The target is MPT63, an immunogenic protein secreted by Mycobacterium tuberculosis. The site consists mostly of loops, with a short helical segment and a few strand residues, and the binder is an antibody Fv.

Target sequence: AYPITGKLGSELTMTDTVGQVVLGWKVSDLKSSTAVIPGYPVAGQVWEATATVNAIRGSVTPAVSQFNARTADGINYRVLWQAAGPDTISGATIPQGEQSTGKIYFDVTGPSPTIVAMNNGMEDLLIWEP

Starting Fv: VH: QVQLQESGPGLVKPSETLSLTCTVSGFSVSDYNLHWVRQAPGKGLEWLGVIWYSGRTDYNTPFTSRLTISVDTSKNQFSLKLSSVTAADTAVYYCARLDKDALGHWGQGTLVTVSS VL: EIVLTQSPDFQSVTPKEKVTITCRASQSVLDYLHWYQQKPDQSPKLLIKHATESVSGIPSRFSGSGSGTDFTLTINSLEAEDAATYYCQQSSSPEFTFGQGTKLEIK

In silico complex, binder last:
Amino acid sequence: AYPITGKLGSELTMTDTVGQVVLGWKVSDLKSSTAVIPGYPVAGQVWEATATVNAIRGSVTPAVSQFNARTADGINYRVLWQAAGPDTISGATIPQGEQSTGKIYFDVTGPSPTIVAMNNGMEDLLIWEP
Amino acid sequence: QVQLQESGPGLVKPSETLSLTCTVSGFSVSDYNLHWVRQAPGKGLEWLGVIWYSGRTDYNTPFTSRLTISVDTSKNQFSLKLSSVTAADTAVYYCARLDKDALGHWGQGTLVTVSS
Amino acid sequence: EIVLTQSPDFQSVTPKEKVTITCRASQSVLDYLHWYQQKPDQSPKLLIKHATESVSGIPSRFSGSGSGTDFTLTINSLEAEDAATYYCQQSSSPEFTFGQGTKLEIK
């Protein structure tokens, strides 16, 4: 049952909606960033985290757009996945047994986040907390 | 002030390579994700692919073996090559710039007809 | 591949009426759903971004709603110049997709 919660730096495992694909996500190093994001008018402070996706069973197209940085009080800052810098995690499909690592970036316009969450627009799926 | 303009041959023979260039002004091609979209006559919009400002490309799956998108920063241009064309590739071809997460600026479009 | 299905394909509408167009995604696209207007022989024009966000220069009669899989574009008081084809498009994954389009004509 979702959400699955763990500490920042741990791998959290999920399945696709039909149960055929199994993948793991690891998120670590949530912090403010000095990255410059061309073509994106940043309103607040850029923050970053490092994400790794592991295709455990089946091929995985990572849903990188589902990440949020979140404050303890529940304020969310969405990921800047399409406008982010060159180290941004690839959203390309990865074959079974392979993994992909890269940065995820956020435009933090309010209090500092301490949590990273994946949310599919309806519910939290994975939550990384301190 | 931001402008995109497609150029290239309007007629291409079957089995040959369709080659188009998008010339941009008001921004640098190295700063934005740049897309190609096409529209067959009387049909809907079909996304073809993107070149990211990092140089990475992503293509619509049916086109992965035939499509190449590239950039020429010295001319402030990016281009599309589609190999082994058939009549089904007859379409208006648009270049477009991604503004954050949406295609906010489009070229005028150029019709390419594939015919003997 | 994320398939976007629009409804209706075609609608003949009377000026001043409220018009709604729906877009259903085959899987969640969050709010990475955008609406475009295309008039005959013109390039598409962005109307609504991120499901609900207004775009500078677009009349306020255009609004969007929804999240996840079910989205609606609303024209609250149709004008004659709104006769066009409307497309939804998702950007939640590297492969963008468009809906098949909804053509509006004026009665």
């Amino acid at each position: 049952a979702y959400p699955i919660t763990g500490k920042l730096g741990s791998e959290l495992t999920m399945t696709d909606t039909v149960g055929q694909v199994v993948l793991g996500w690891k998120v670590s190093d949530l912090k403010s960033s000095t990255a410059v994001i061309p073509g994106y008018p940043v309103a607040g402070q850029v923050w970053e985290a490092t994400a790794t996706v592991n295709a455990i069973r089946g091929s995985v197209t990572p849903a990188v757009s589902q990440f949020n940085a979140r404050t303890a009080d529940g304020i969310n800052y969405r990921v800047l996945w399409q406008a982010a810098g060159p180290d941004t995690i690839s959203g390309a499909t990865i074959p079974q047994g392979e993994q992909s690592t890269g940065k995820i970036y956020f435009d933090v316009t309010g209090p500092s986040p301490t949590i990273v969450a994946m949310n599919n627009g309806m519910e939290d799926l994975l939550i990384w907390e301190p | 002030q931001v402008q995109l303009q497609e150029s290239g041959p309007g007629l291409v023979k079957p089995s040959e390579t369709l080659s188009l260039t998008c010339t941009v002004s008001g921004f640098s091609v190295s700063d934005y994700n740049l897309h190609w979209v096409r529209q067959a006559p009387g049909k809907g919009l079909e996304w073809l692919g993107v070149i990211w400002y990092s140089g990475r490309t992503d293509y619509n799956t049916p086109f992965t073996s035939r499509l190449t998108i590239s950039v020429d920063t010295s001319k402030n241009q990016f281009s599309l090559k589609l190999s082994s064309v058939t009549a089904a590739d007859t379409a208006v071809y648009y270049c477009a710039r991604l503004d954050k997460d949406a295609l906010g600026h489009w070229g005028q479009g150029t019709l390419v007809t594939v015919s003997s | 591949e994320i398939v976007l299905t629009q409804s209706p394909d075609f609608q003949s509408v009377t000026p001043k009426e409220k018009v709604t167009i729906t877009c259903r995604a085959s899987q969640s696209v969050l709010d990475y759903l955008h609406w475009y207007q295309q008039k005959p022989d013109q390039s598409p024009k962005l109307l609504i971004k991120h499901a609900t966000e207004s775009v500078s220069g677009i009349p306020s009669r255009f609004s969007g709603s929804g999240s996840g899989t079910d989205f609606t574009l609303t024209i609250n008081s149709l004008e004659a110049e709104d006769a066009a084809t409307y497309y939804c498009q998702q950007s939640s994954s590297p492969e963008f997709t468009f809906g098949q389009g909804t053509k509006l004509e004026i009665k």

All structures and binding outcomes described here are computed predictions, not measurements. Binder residues carry H: (heavy chain) or L: (light chain) and are numbered sequentially along each chain, not by an antibody scheme. Target residues have no prefix.

In the starting design, which is the first lead, the heavy chain covers Pro38 to Tyr40 and Trp81 to Gly85. The light chain meets Ser65, Gln66, Arg78, Gly91 and Asn120, and shares Trp81 and Gln82 with the heavy chain.

Candidate 1 is H:Tyr53Leu + H:Leu98Tyr. H:Tyr53, in CDR-H2, rests on Pro38 and hydrogen-bonds to the backbone of Ala83 to Gly85, while H:Leu98, in CDR-H3, contacts Gln82. On a quick pass, the pair seems neutral for predicted binding, and the lead is unchanged. The Fv shifts, leaving H:Leu53 on Pro38 and Gly39 and H:Tyr98 grazing Trp81 and Gln82. H:Ser54 and H:Arg56 now bond to the backbone of Ala84 and Gly85, perhaps replacing bonds that a leucine side chain cannot make.

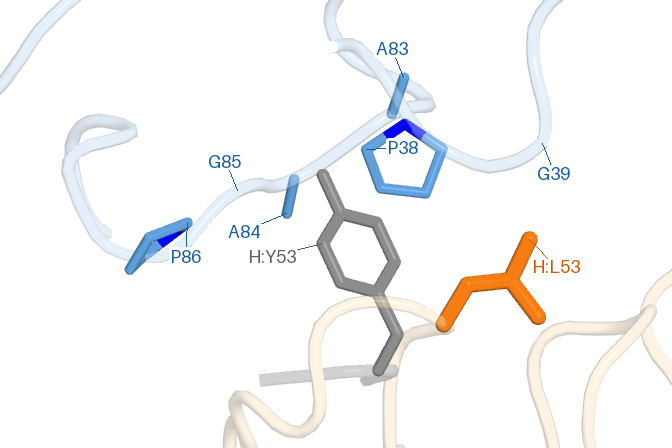
H:Tyr53Leu near Pro38, Gly39 and Ala83 to Pro86, with the old side chain gray, the new one orange and target residues blue. Only one of the repeated predictions is pictured each time, with dashes for its possible hydrogen bonds; the discussion ignores those that don't recur across predictions.

Candidate 2 is L:Pro94Ile, at a CDR-L3 position that lies against Trp81 and Gly91. In terms of predicted binding, the swap makes the binder far superior to the current lead, and it is carried forward. Isoleucine touches the same residues, while H:Trp52 leaves Trp81. The branched hydrocarbon may fit the indole surface better, or removing proline may relax the loop.

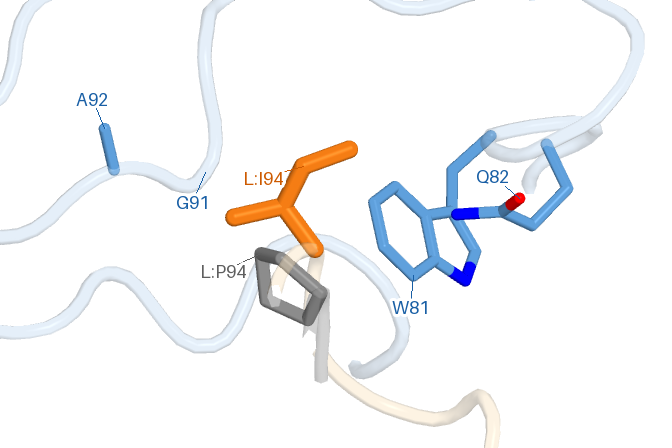
L:Pro94Ile with Trp81, Gln82, Gly91 and Ala92.

Candidate 3 is H:Asp31Asn + L:Asp31Asn. The CDR-H1 aspartate contacts Pro38, and the CDR-L1 aspartate forms a salt bridge with Arg78. For binding to the target, the pair is predicted to be neutral and is not retained. H:Asn31 stays on Pro38 and L:Asn31 hydrogen-bonds to Arg78, suggesting that an uncharged polar partner can serve this arginine.

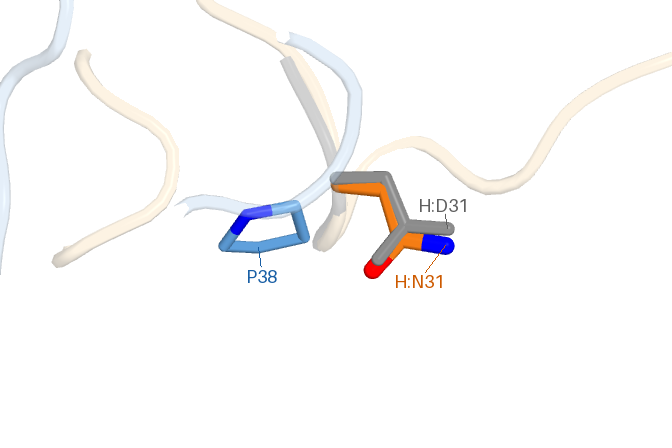
H:Asp31Asn beside Pro38.

Candidate 4 is H:Asp58Tyr + L:Ile94Leu. H:Asp58, in CDR-H2, only brushes Ala92, and L:Ile94 sits on Trp81 and Gly91. At a glance, modelled binding seems unchanged, so the lead stands. The tyrosine makes marginal contact with Ser90, while the leucine keeps isoleucine's partners and adds Ala92. Position 94 apparently accepts another aliphatic side chain of the same size.

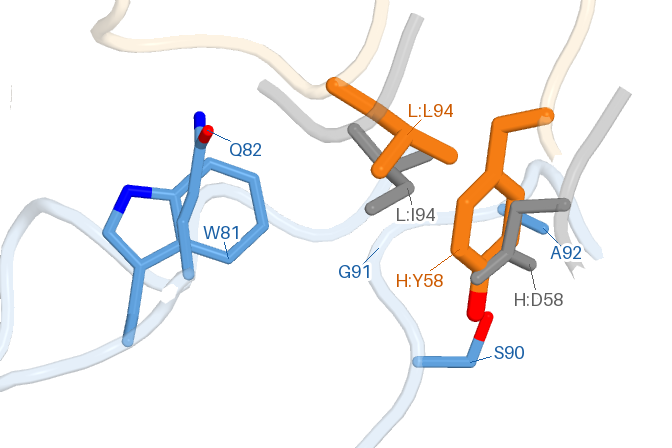
H:Asp58Tyr + L:Ile94Leu with Trp81, Gln82 and Ser90 to Ala92.

Candidate 5 is L:Ser92Ala, at a CDR-L3 residue whose backbone hydrogen-bonds to Ser65. In terms of computed binding, the swap leaves the binder on par with the current lead, and it is set aside. Alanine keeps the bond, probably because it does not involve the serine hydroxyl.

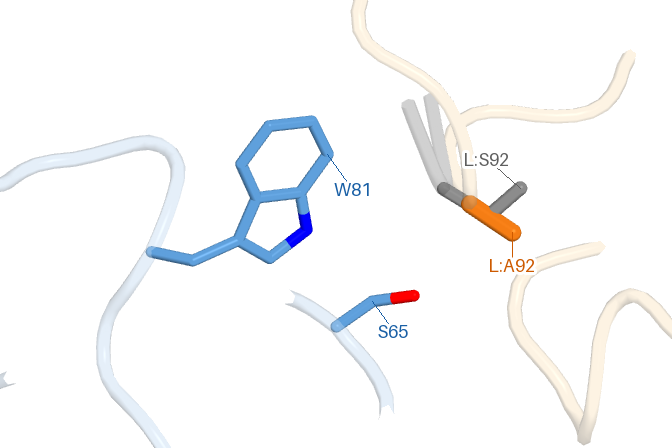
L:Ser92Ala with Ser65 and Trp81.

Candidate 6 is H:Tyr32His + H:Asn33Ser + H:Lys100Arg. In CDR-H1, H:Tyr32 covers Gly39 and H:Asn33 bonds to the Gln82 backbone; in CDR-H3, H:Lys100 lies along Tyr40 and Pro41. For predicted binding, the combination is neutral, and the lead stays. Histidine keeps Gly39, serine scarcely reaches Gln82, and arginine preserves lysine's packing while bonding to the Pro41 backbone. Gains and losses may cancel.

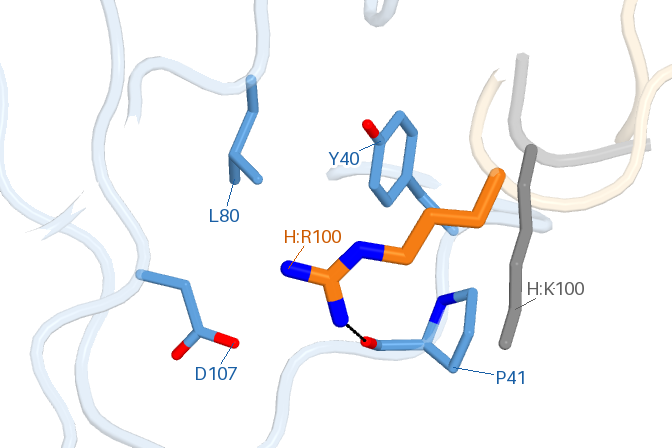
H:Lys100Arg with Tyr40, Pro41, Leu80 and Asp107.

Candidate 7 is H:Asp31Asn + H:Asp58His + L:Ile94Tyr. H:Asp31 contacts Pro38, H:Asp58 grazes Ala92, and L:Ile94 meets Trp81 and Gly91. On a quick pass, the set seems to hurt predicted binding greatly, and it is dropped. The asparagine adds a main-chain bond with Gly39, the histidine settles on Ala92, and the tyrosine extends to Ser90 and the Ile89 backbone. Elsewhere, bonds from H:Tyr53 to Ala84 and L:Ser91 to Trp81 disappear. A bulky ring at position 94 may disturb the fit, but no swap is isolated.

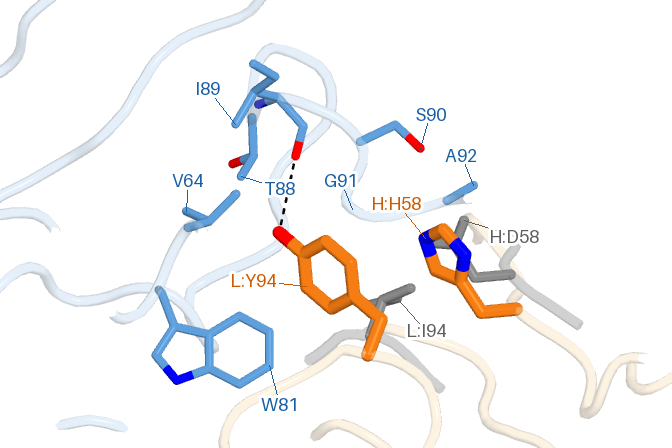
H:Asp58His + L:Ile94Tyr with Val64, Trp81 and Thr88 to Ala92.

Candidate 8 is H:Arg56Glu + H:Asp58Asn + L:Glu95Gln. H:Arg56, in CDR-H2, bonds to the Thr88 backbone, H:Asp58 brushes Ala92, and L:Glu95, in CDR-L3, has no consistent partner. In terms of expected binding, these swaps make the binder inferior to the current lead, which is kept. H:Glu56 bonds to Ser90 instead, the other positions gain nothing, and L:Ser91 loses its bond to Trp81. One possible cost is that glutamate, unlike arginine, cannot donate side-chain hydrogen bonds to backbone carbonyls.

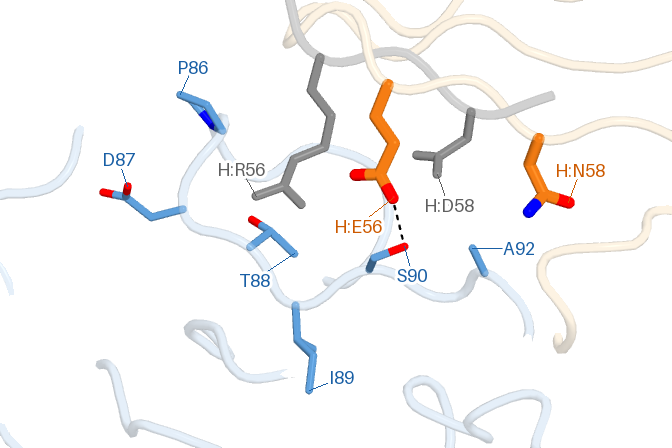
H:Arg56Glu + H:Asp58Asn with Pro86 to Ser90 and Ala92.

Candidate 9 is H:Tyr53Leu + H:Leu98Thr + L:Ser92Tyr. H:Tyr53 engages Pro38, Ala84 and Gly85, H:Leu98 contacts Gln82, and L:Ser92 bonds to Ser65. For predicted binding, the set is probably detrimental and is not adopted. The leucine touches Pro38, Gly85 and Pro86 without hydrogen bonds, the threonine loses Gln82, and the tyrosine adds a bond to Gln66. That gain may not repay the losses, which include bonds to Thr88 and Asn120.

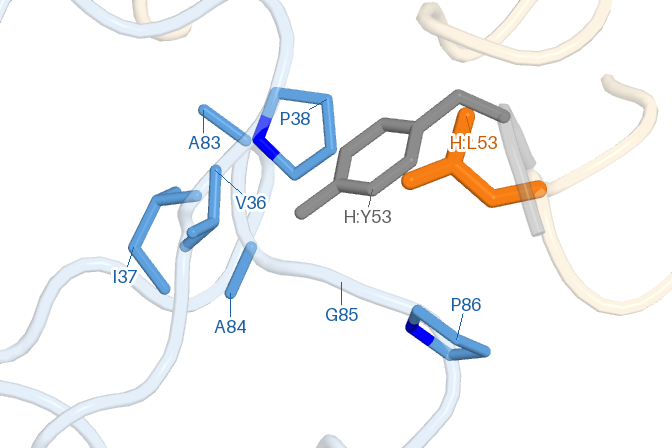
H:Tyr53Leu with Val36 to Pro38 and Ala83 to Pro86.

Candidate 10 is H:Asn33Tyr, at the asparagine that bonds to the Gln82 backbone. At a glance, the swap seems to hurt modelled binding, and the lead is retained. Tyrosine bonds to the Ala84 backbone instead and leans on Pro38, while H:Asp31 and H:Tyr53 lose Pro38 and H:Tyr32 loses Gly39. The large ring likely displaces its neighbours, consistent with the tolerance of a small serine in candidate 6.

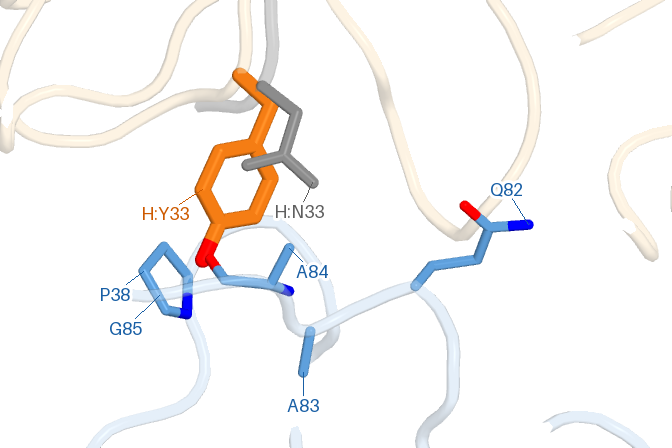
H:Asn33Tyr with Pro38 and Gln82 to Gly85.

Candidate 11 is H:Lys100Glu + L:Val55Leu. The lysine rests on Tyr40 and Pro41, whereas the CDR-L2 valine makes no lasting target contact. In terms of predicted binding, the pair makes the binder slightly superior to the current lead, and both swaps are carried forward. Glutamate keeps the same partners and leucine gains none, so the contacts do not explain the improvement.

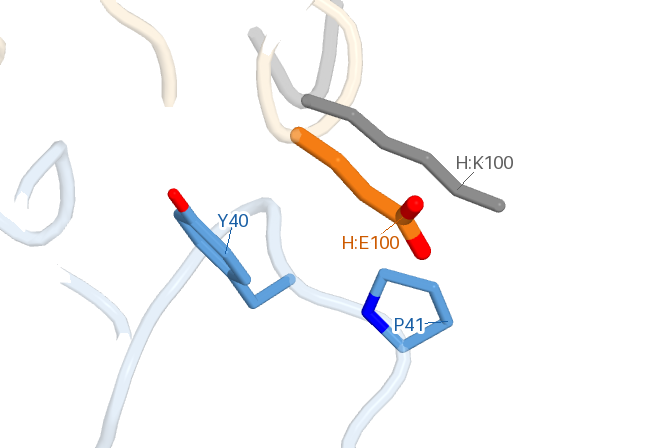
H:Lys100Glu beside Tyr40 and Pro41.

Candidate 12 is L:Ser28Asn, at a CDR-L1 serine that bonds to the Asn120 backbone. For binding to the target, the swap is predicted to be strongly detrimental, and the lead is unchanged. Asparagine keeps that bond, and H:Glu100 loses contact with Tyr40. So small a difference does not readily account for the size of the drop.

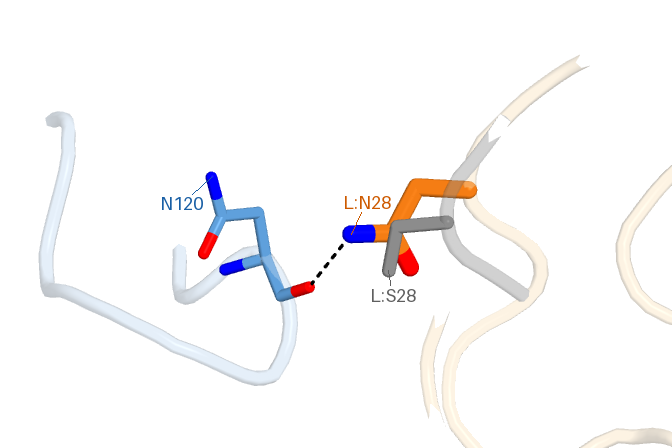
L:Ser28Asn beside Asn120.

Candidate 13 is H:Asp58Tyr + L:Ser28Asn + L:Ser93Asp. H:Asp58 grazes Ala92, L:Ser28 bonds to Asn120, and L:Ser93, in CDR-L3, lightly touches Trp81. On a quick pass, the set seems to help predicted binding slightly, and it becomes the lead. The tyrosine bonds to Ser90 and the Gly91 backbone and rests on Ala92, the asparagine keeps Asn120, and the aspartate skims Thr61 and Trp81. Tyrosine's reach may contribute, but candidates 4 and 12 suggest that the effects at H:58 and L:28 depend on the accompanying swaps.

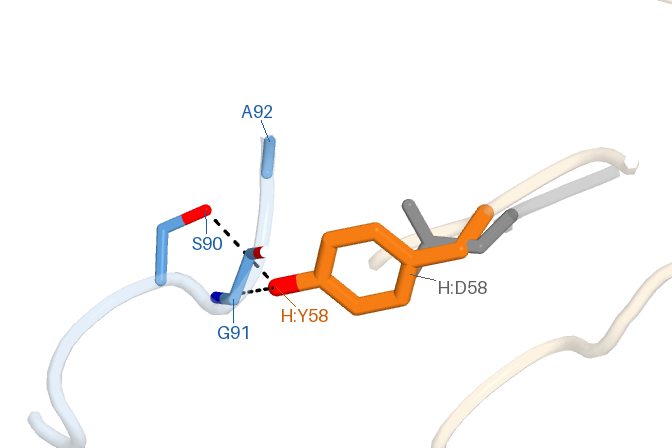
H:Asp58Tyr with Ser90, Gly91 and Ala92.

Candidate 14 is H:Glu100Lys, which restores lysine where glutamate contacts Tyr40 and Pro41. In terms of computed binding, the swap makes the binder superior to the current lead, and it is adopted. Lysine lies on Tyr40 and forms a main-chain bond with Ala83, while neighbouring H:Asp101 engages Gln82. Removing adjacent negative charges may help CDR-H3 settle. The result hints that L:Val55Leu supplies the gain in candidate 11, although the backgrounds differ.

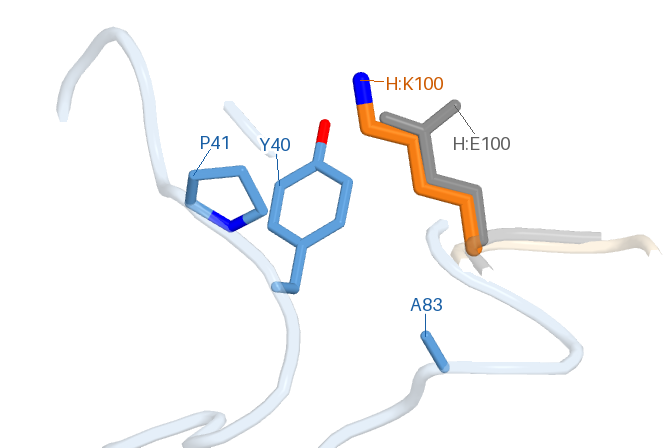
H:Glu100Lys with Tyr40, Pro41 and Ala83.

Candidate 15 is H:Tyr58Asp + L:Asn28Ser, reverting residues that bond to Ser90 and the Asn120 backbone, respectively. For predicted binding, the pair is detrimental and is not kept. Serine preserves the Asn120 bond, but aspartate only brushes Ala92, and H:Trp52 leaves Ala84. Loss of the Ser90 bond is a plausible cause, though the two reversions are not separated.

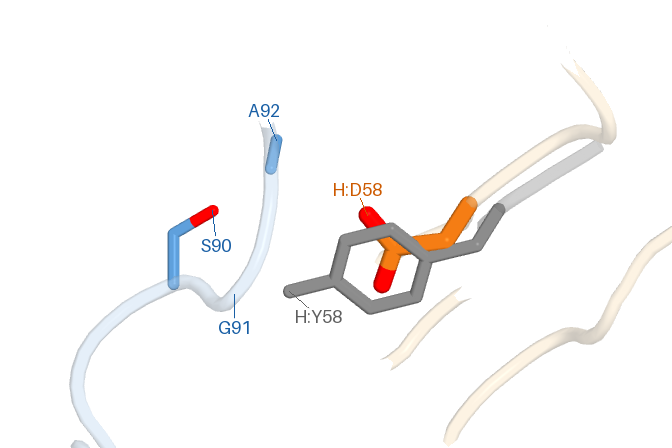
H:Tyr58Asp with Ser90, Gly91 and Ala92.

Candidate 16 is H:Asp31Tyr, at a residue that contacts Pro38 and shares a main-chain hydrogen bond with Gly39. At a glance, the swap probably hurts modelled binding, and the lead stands. Tyrosine keeps Pro38 but loses the Gly39 bond, and L:Ser91 no longer packs against Gln82. The larger side chain may nudge CDR-H1 out of register.

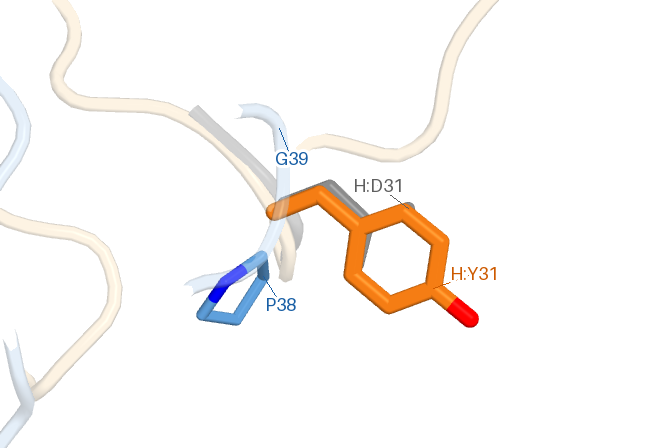
H:Asp31Tyr beside Pro38 and Gly39.

The best design overall is candidate 14, which differs from the start by H:Asp58Tyr + L:Ser28Asn + L:Val55Leu + L:Ser93Asp + L:Pro94Ile. It is predicted to bind far better than the starting Fv, and its interface is modelled with confidence.

Final Fv: VH: QVQLQESGPGLVKPSETLSLTCTVSGFSVSDYNLHWVRQAPGKGLEWLGVIWYSGRTYYNTPFTSRLTISVDTSKNQFSLKLSSVTAADTAVYYCARLDKDALGHWGQGTLVTVSS VL: EIVLTQSPDFQSVTPKEKVTITCRASQNVLDYLHWYQQKPDQSPKLLIKHATESLSGIPSRFSGSGSGTDFTLTINSLEAEDAATYYCQQSSDIEFTFGQGTKLEIK

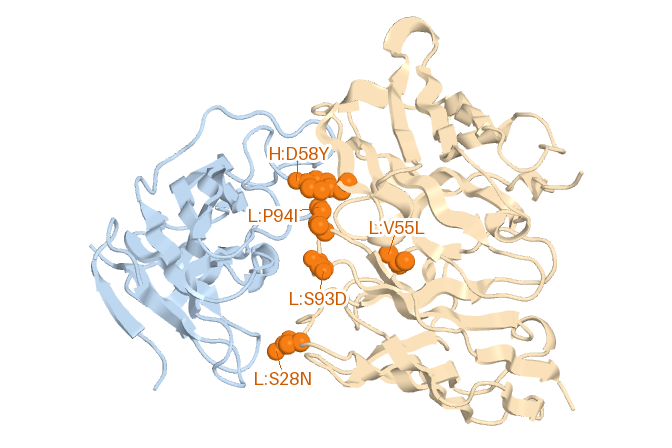
The whole final complex, with the target pale blue, the binder pale orange and side chains that differ from the start as orange spheres.

The predictions favor a binder that surrounds Trp81 and Gln82 and hydrogen-bonds to the exposed backbone of the nearby loops. The clearest preference is for a medium-sized aliphatic side chain at L:94, against Trp81 and Gly91: isoleucine gives the largest gain, and leucine appears acceptable. Gln82 is held by H:Asn33, H:Leu98, H:Asp101, L:Phe96 and the CDR-L3 backbone, with a compact residue preferred at H:33.

Around this core, the favored design places a tyrosine at H:53 between Pro38 and Ala84, an arginine at H:56 by the Thr88 backbone, and a tyrosine at H:58 within reach of Ser90, although these positions vary only in combinations. At H:100, a long side chain covers Tyr40, with lysine preferred to glutamate in the direct comparison. A polar residue at L:31 partners Arg78.

The predictions argue against tyrosine at H:33, probably against tyrosine at H:31, and against L:Ser28Asn on its own. Combinations that put tyrosine at L:94 or glutamate at H:56 are also disfavored. Several of these variants create new contacts while losing established ones, so added bulk appears useful only where it leaves the neighbouring interactions in place.